Researcher: The target is low molecular weight phosphotyrosine protein phosphatase from Euthyneura: MKKWVLFVCFGNICRSTMAEAIFIHLLQKRQIEQKWKVDSAGHGNWHLGKAPEERTLQVLSQNNIRGYTHTARLITNDDFATFDYILCMDDYNLRNLKYMKPTGSKSLIYRLGDFDPKGEKIIFDPYFSDSIEAYKEVYRQCCRCCQAFLSQVQGN

The starting minibinder is: MSKEDKELIKLIEEFSELVSKPKKTIEDAKKIQDVKNKILELMENNPDIKPKYRKEAEKALGLI

Backbone model:
């Protein structure tokens, strides 16, 4: 039985695409990708149709995660019927997801940072940083969170 | 100028100051995220905000 996970941020070009790529890579390394369906989406419509932000792709490539592609899209009501887990980046994302979630949906909504072993609940938006170092910090946090999340839901 | 227009202008100024800081800390990044969220929520809840201030906010947030 496949598990469905959706990563959500505002624009669907930085944080959520980075988390999606990291999680797919983790599943591949553990040879369990066939047990999962993974996607990402956003709340804001300003970046619809765009590929991931260049610095996101740069950090992924520097960590040997290549070939990841995605086209920015909005989260929809159908996503709450489709995905078992919806993992967001910050409290603005969480508030909007709670408002949007239909009555009776089985989707479990968490901040991805709720799984961070370091207790850093918020994955901050790196877009306004002066350097790639902010993207690298988000990468490291997403790695910790994705590993912890996977272990918790599969019992590893 | 409405109360909400004045609040949006204040938030844009705060956002711009935070973003312009060199060598931002984790606390700076958290504050930037908080102010961004306040701008988005204010615009979502107040459709009567004057278009010029809405456009300034969108430009500051990198949306346009």
């Amino acid at each position: 039985m496949k598990k469905w996970v959706l990563f959500v941020c505002f624009g669907n070009i930085c944080r959520s695409t980075m988390a999606e790529a990291i999680f797919i890579h983790l599943l591949q390394k553990r040879q369990i990708e066939q047990k999962w369906k993974v996607d990402s989406a956003g709340h804001g419509n300003w970046h619809l149709g765009k590929a991931p932000e260049e610095r996101t792709l740069q950090v992924l490539s520097q960590n040997n995660i290549r070939g990841y592609t995605h086209t920015a899209r909005l989260i929809t009501n159908d996503d709450f019927a489709t995905f078992d887990y919806i993992l967001c980046m910050d409290d603005y994302n969480l508030r909007n997801l709670k408002y949007m979630k239909p009555t009776g949906s089985k989707s479990l909504i968490y901040r991805l940072g709720d799984f961070d072993p370091k207790g850093e609940k918020i994955i901050f938006d790196p877009y306004f940083s002066d350097s790639i170092e902010a993207y690298k910090e988000v990468y490291r946090q997403c790695c910790r969170c994705c590993q912890a999340f996977l272990s918790q839901v599969q019992g590893n | 100028m409405s109360k909400e227009d004045k609040e949006l202008i204040k938030l844009i100024e705060e956002f711009s100051e935070l973003v312009s800081k060199p060598k931002k800390t984790i606390e700076d990044a958290k504050k930037i995220q908080d102010v961004k969220n306040k701008i988005l929520e204010l615009m979502e809840n107040n459709p009567d905000i004057k278009p010029k201030y809405r456009k300034e906010a969108e430009k500051a947030l990198g949306l346009i």

Modeller: All structures and outcomes here are computed predictions, not measurements.

Researcher: Is tyrosine in place of Glu41, in the binder's second helix, likely to strengthen binding?

Modeller: No, it is predicted to be neutral. Glutamate lies against the target's Tyr92 and forms a salt bridge with its Arg95, whereas tyrosine only grazes Arg95. That bridge seems dispensable. The starting design remains the reference for comparison.

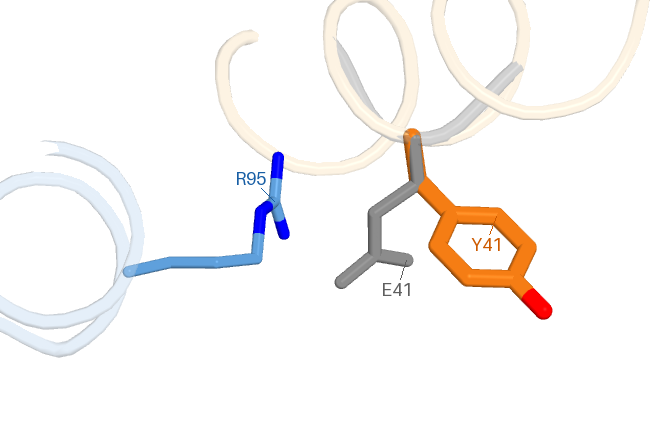
Tyrosine (orange) in place of Glu41 (gray) near target Arg95 (blue), with the old binder laid onto the new pose. Here and below, any dashes link polar atoms that lie close in one sampled model; the discussion ignores those that don't recur across predictions.

Researcher: How does aspartate in place of Glu41 alter the interaction?

Modeller: The modelled interaction is about as strong, so the reference stays. The shorter acid still pairs with target Arg95 but no longer rests against Tyr92.

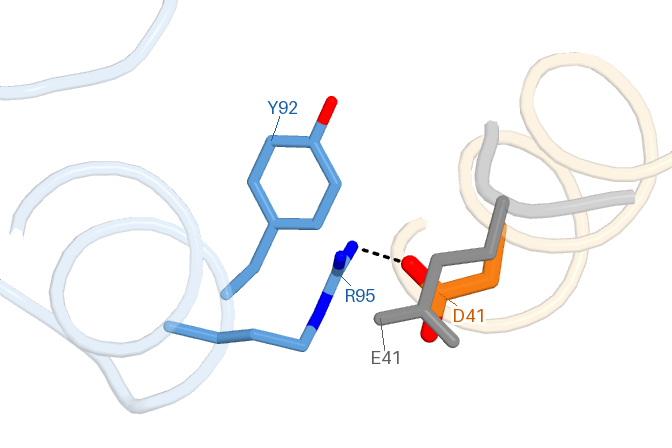
Aspartate in place of Glu41, with target Tyr92 and Arg95.

Researcher: Do glutamates in place of first-helix Val19 and loop residue Lys23 improve binding, or are they a liability?

Modeller: Neither, the prediction says, and they are not kept. Position 19 loses most of its contact with target Phe128, while position 23 gains a backbone hydrogen bond to target Asp130. Losses and gains may cancel.

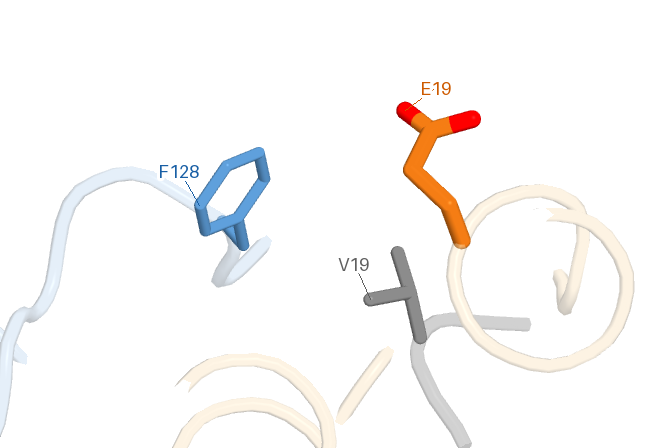
Glutamate in place of Val19, with target Phe128.

Researcher: True or false: valine in place of Ile9, in the first helix, weakens binding.

Modeller: False; predicted binding barely shifts, and Ile9 stays. Neither side chain makes steady contact with the target.

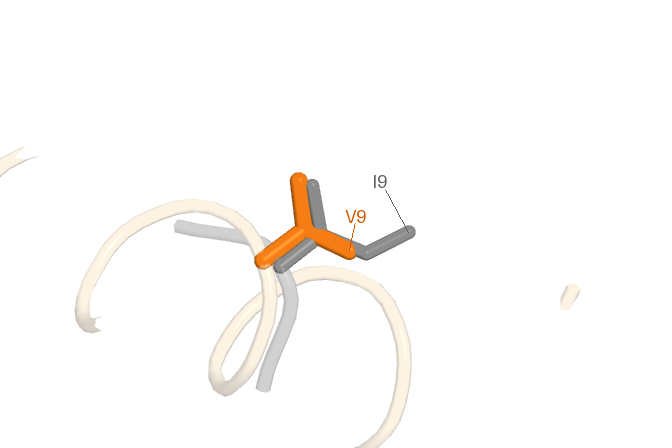
Valine in place of Ile9, with no target residue near enough to draw.

Researcher: Does serine in place of Asn37, in the second helix, raise, lower or preserve binding?

Modeller: It is expected to preserve it. Both small polar residues sit against target Tyr92, and the reference is unchanged.

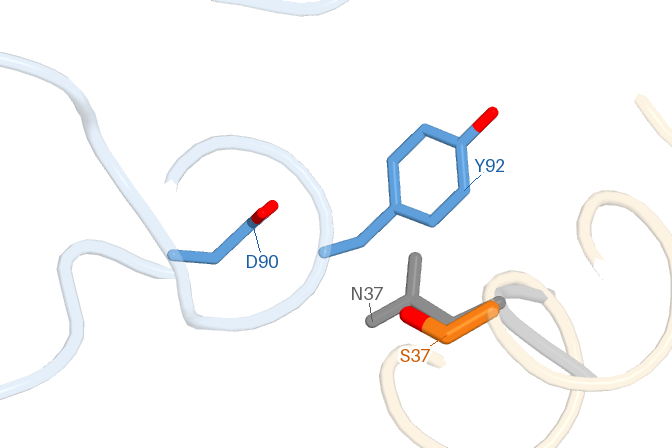
Serine in place of Asn37, with target Asp90 and Tyr92.

Researcher: With aspartate in place of Glu44, further along that helix, is binding tightened or loosened?

Modeller: Tightened, by the look of the prediction, and this candidate becomes the reference. Both acids touch and hydrogen-bond to target Tyr92 and form a salt bridge with target Arg95. Binder Gln33 also settles against target Phe124, but the contacts do not clearly explain the gain.

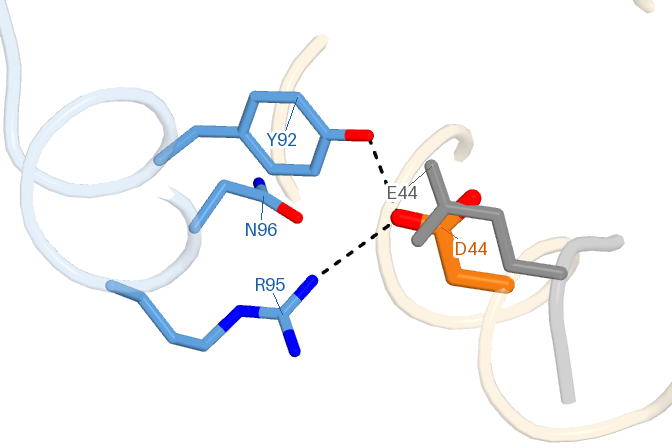
Aspartate in place of Glu44, with target Tyr92, Arg95 and Asn96.

Researcher: Is phenylalanine in place of Leu61, in the third helix, likely to strengthen binding?

Modeller: No, it is modelled as neutral, so Leu61 stays. Leucine only brushes target Phe128, while the larger ring meets both Phe128 and Trp46. Losses elsewhere, including binder Lys30's salt bridge to target Glu120, may offset that aromatic contact.

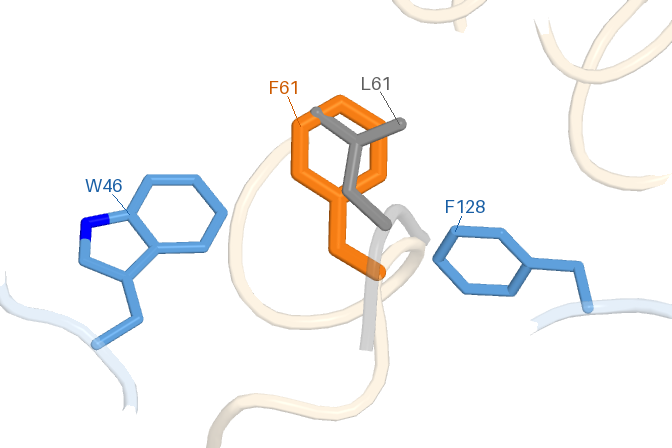
Phenylalanine in place of Leu61, with target Trp46 and Phe128.

Researcher: How do tyrosine in place of second-helix Leu40 and isoleucine in place of Leu63, in the binder's tail, alter the interaction?

Modeller: The predicted interaction is diminished, and both leucines stay. In the reference, Leu40 contacts target Phe10 and Tyr92, and Leu63 contacts target Phe10 and Trp46. Leucine's shape may suit these rings, but the candidate cannot be placed reliably, and neither replacement can be blamed alone.

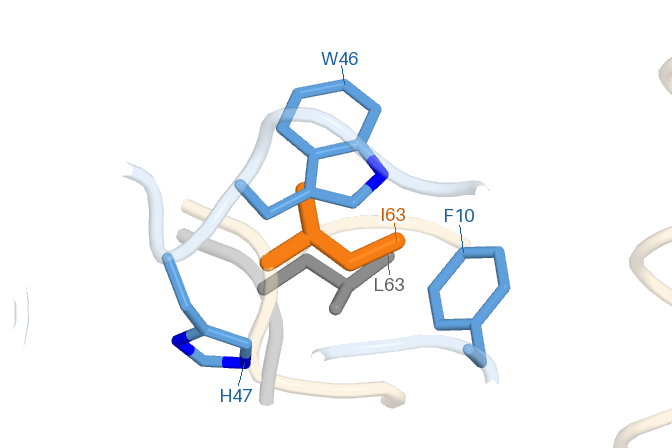
Isoleucine in place of Leu63, laid onto the earlier design's pose, with target Phe10, Trp46 and His47.

Researcher: Does serine in place of Gln33, in the second helix, improve binding, or is it a liability?

Modeller: It improves predicted binding greatly, giving a new reference. Serine gives up glutamine's hydrogen bonds to target Arg15 and Asp90, keeps the one to the Asp125 backbone, and nestles against Phe124 and Asp125. Binder Asn37 now hydrogen-bonds to Asp90, and binder Ile26 reaches target Ala134. The smaller side chain plausibly lets the helix seat better.

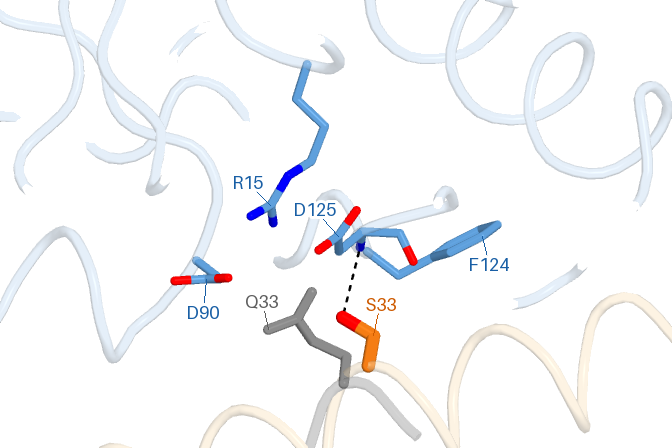
Serine in place of Gln33, with target Arg15, Asp90, Phe124 and Asp125.

Researcher: True or false: histidine in place of Lys24, in the loop before the second helix, weakens binding.

Modeller: False; computed binding hardly moves, and Lys24 stays. Either residue leans on target Ser129.

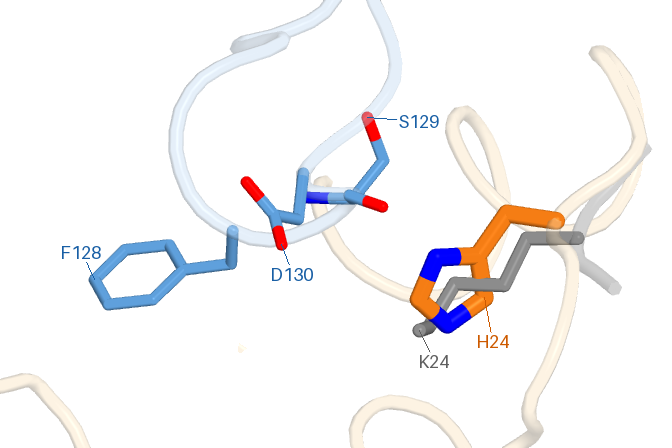
Histidine in place of Lys24, with target Phe128, Ser129 and Asp130.

Researcher: Does histidine in place of Asn37 raise, lower or preserve binding?

Modeller: It lowers predicted binding and is dropped. Histidine still meets target Tyr92 but lacks asparagine's hydrogen bond to target Asp90, which may account for the decline.

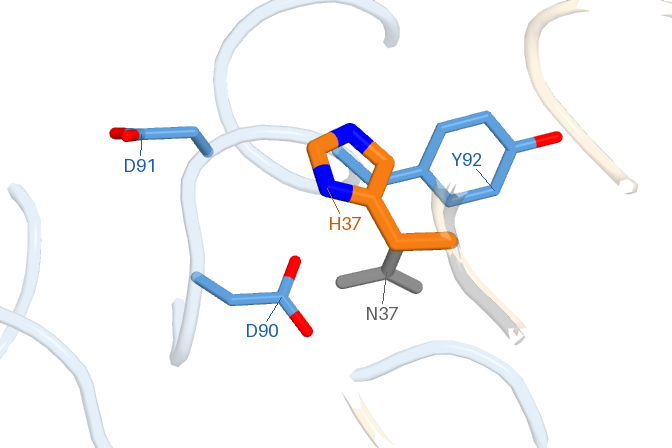
Histidine in place of Asn37, with target Asp90, Asp91 and Tyr92.

Researcher: With glutamine in place of Ile26 and methionine in place of Leu40, both in the second helix, is binding tightened or loosened?

Modeller: Greatly loosened in the prediction, so the reference stands. Ile26 lies against target Phe124, Ala134 and Glu137, and Leu40 against target Phe10 and Tyr92. A polar amide and a more flexible chain might spoil those fits, but the candidate has no dependable pose, and the two effects cannot be separated.

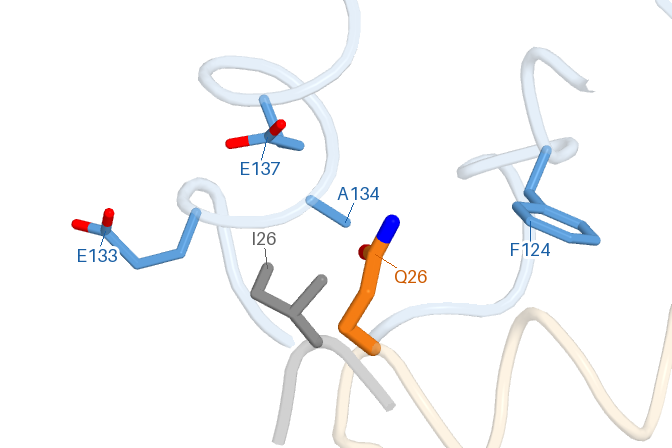
Glutamine in place of Ile26, with target Phe124, Glu133, Ala134 and Glu137.

Researcher: Is tyrosine in place of Asn37 likely to strengthen binding?

Modeller: No, it is predicted to weaken it, and Asn37 stays. Tyrosine touches the target's Phe10, Tyr92 and Asp125 and hydrogen-bonds to its Arg15 and Asp125. Yet, like histidine, it loses the bond to Asp90, suggesting that extra contacts do not compensate for a bulky ring here.

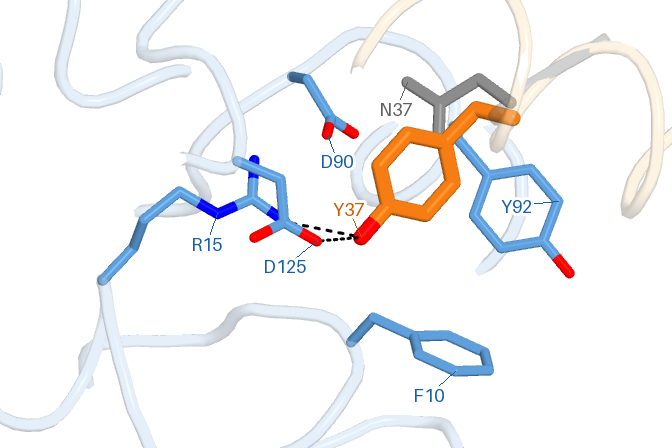
Tyrosine in place of Asn37, with target Phe10, Arg15, Asp90, Tyr92 and Asp125.

Researcher: How does glutamate in place of Asp44, restoring the original residue, alter the interaction?

Modeller: Its modelled strength is essentially unaltered, so Asp44 stays. Both acids engage target Tyr92, and glutamate adds a salt bridge to target Arg95 that the current reference lacks. Aspartate's earlier advantage may depend on the surrounding sequence.

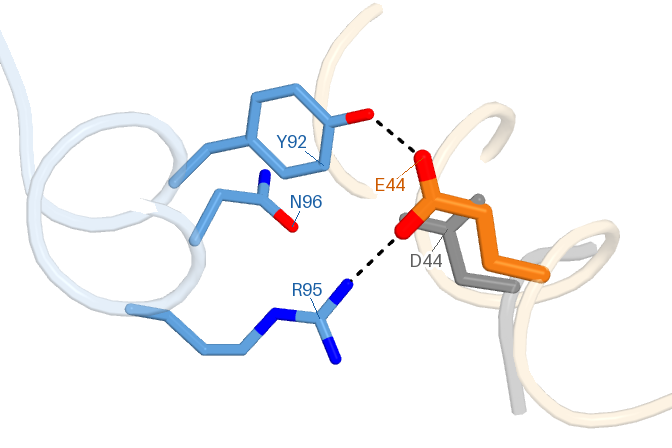
Glutamate in place of Asp44, with target Tyr92, Arg95 and Asn96.

Researcher: Do methionine in place of Ser33 and valine in place of Leu63 improve binding, or are they a liability?

Modeller: They are a large predicted liability, and neither is kept. Methionine reaches target Asp90 and Ile122 but loses serine's hydrogen bond to the Asp125 backbone, and binder Asn37 loses its bond to Asp90. Valine keeps target Trp46 but loses Phe10. Crowding at 33, shorter reach at 63, or both could be responsible.

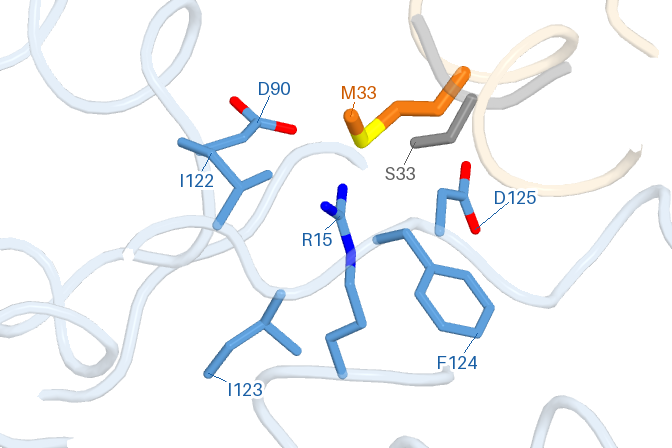
Methionine in place of Ser33, with target residues including Asp90, Ile122, Phe124 and Asp125.

Researcher: True or false: glutamate in place of second-helix Ala29, with leucine in place of third-helix Glu58, weakens binding.

Modeller: False, predicted binding becomes stronger, and both enter the reference. Glu29 keeps alanine's contact with target Phe124, reaches Ala134 and hydrogen-bonds to Ser129, despite the like charge of target Asp130 nearby. Position 58 still meets target Trp46, whose ring may prefer nonpolar leucine. Binder Lys30 also regains its salt bridge to target Glu120. Neither replacement can take sole credit.

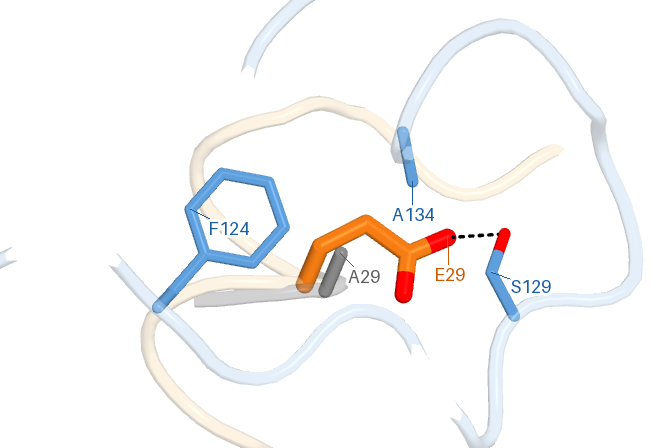
Glutamate in place of Ala29, with target Phe124, Ser129 and Ala134.

Researcher: Which design is best overall?

Modeller: That candidate, carrying Glu29, Ser33, Asp44 and Leu58, is predicted to bind far better than the start, with a confidently modelled interface: MSKEDKELIKLIEEFSELVSKPKKTIEDEKKISDVKNKILELMDNNPDIKPKYRKEALKALGLI

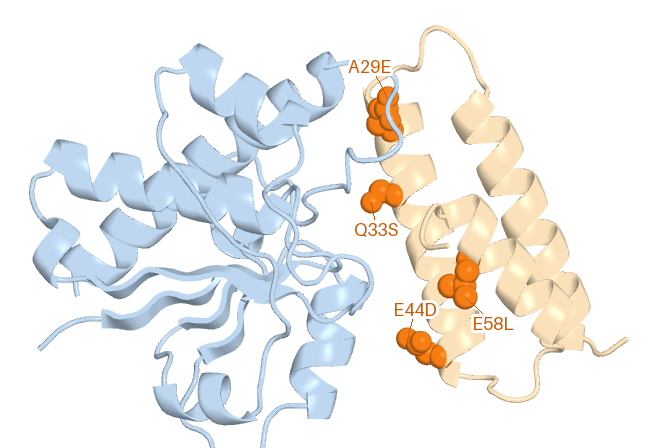
The final complex, with the target pale blue, the binder pale orange and side chains that differ from the start as orange spheres.

Researcher: What does this target want from a binder?

Modeller: The predictions favor an interface centered on the binder's second helix, with compact polar residues in the middle: Ser33 at the backbone of target Asp125, and Asn37 at target Asp90. Acids flank them, with Glu29 at target Ser129 and Asp44 or Glu44 at target Tyr92 and Arg95.

They also favor nonpolar side chains against the target's aromatic rings: binder Ile26 on Phe124, Leu40 on Phe10 and Tyr92, and Leu58 and Leu63 on Trp46. Support for these four, and for Glu29, comes only from paired replacements. Binder positions 9, 24, 41 and 61 tolerate the changes tried. The predictions argue against rings at 37 and, less certainly, against bulk at 33 or disturbing Ile26, Leu40 and Leu63.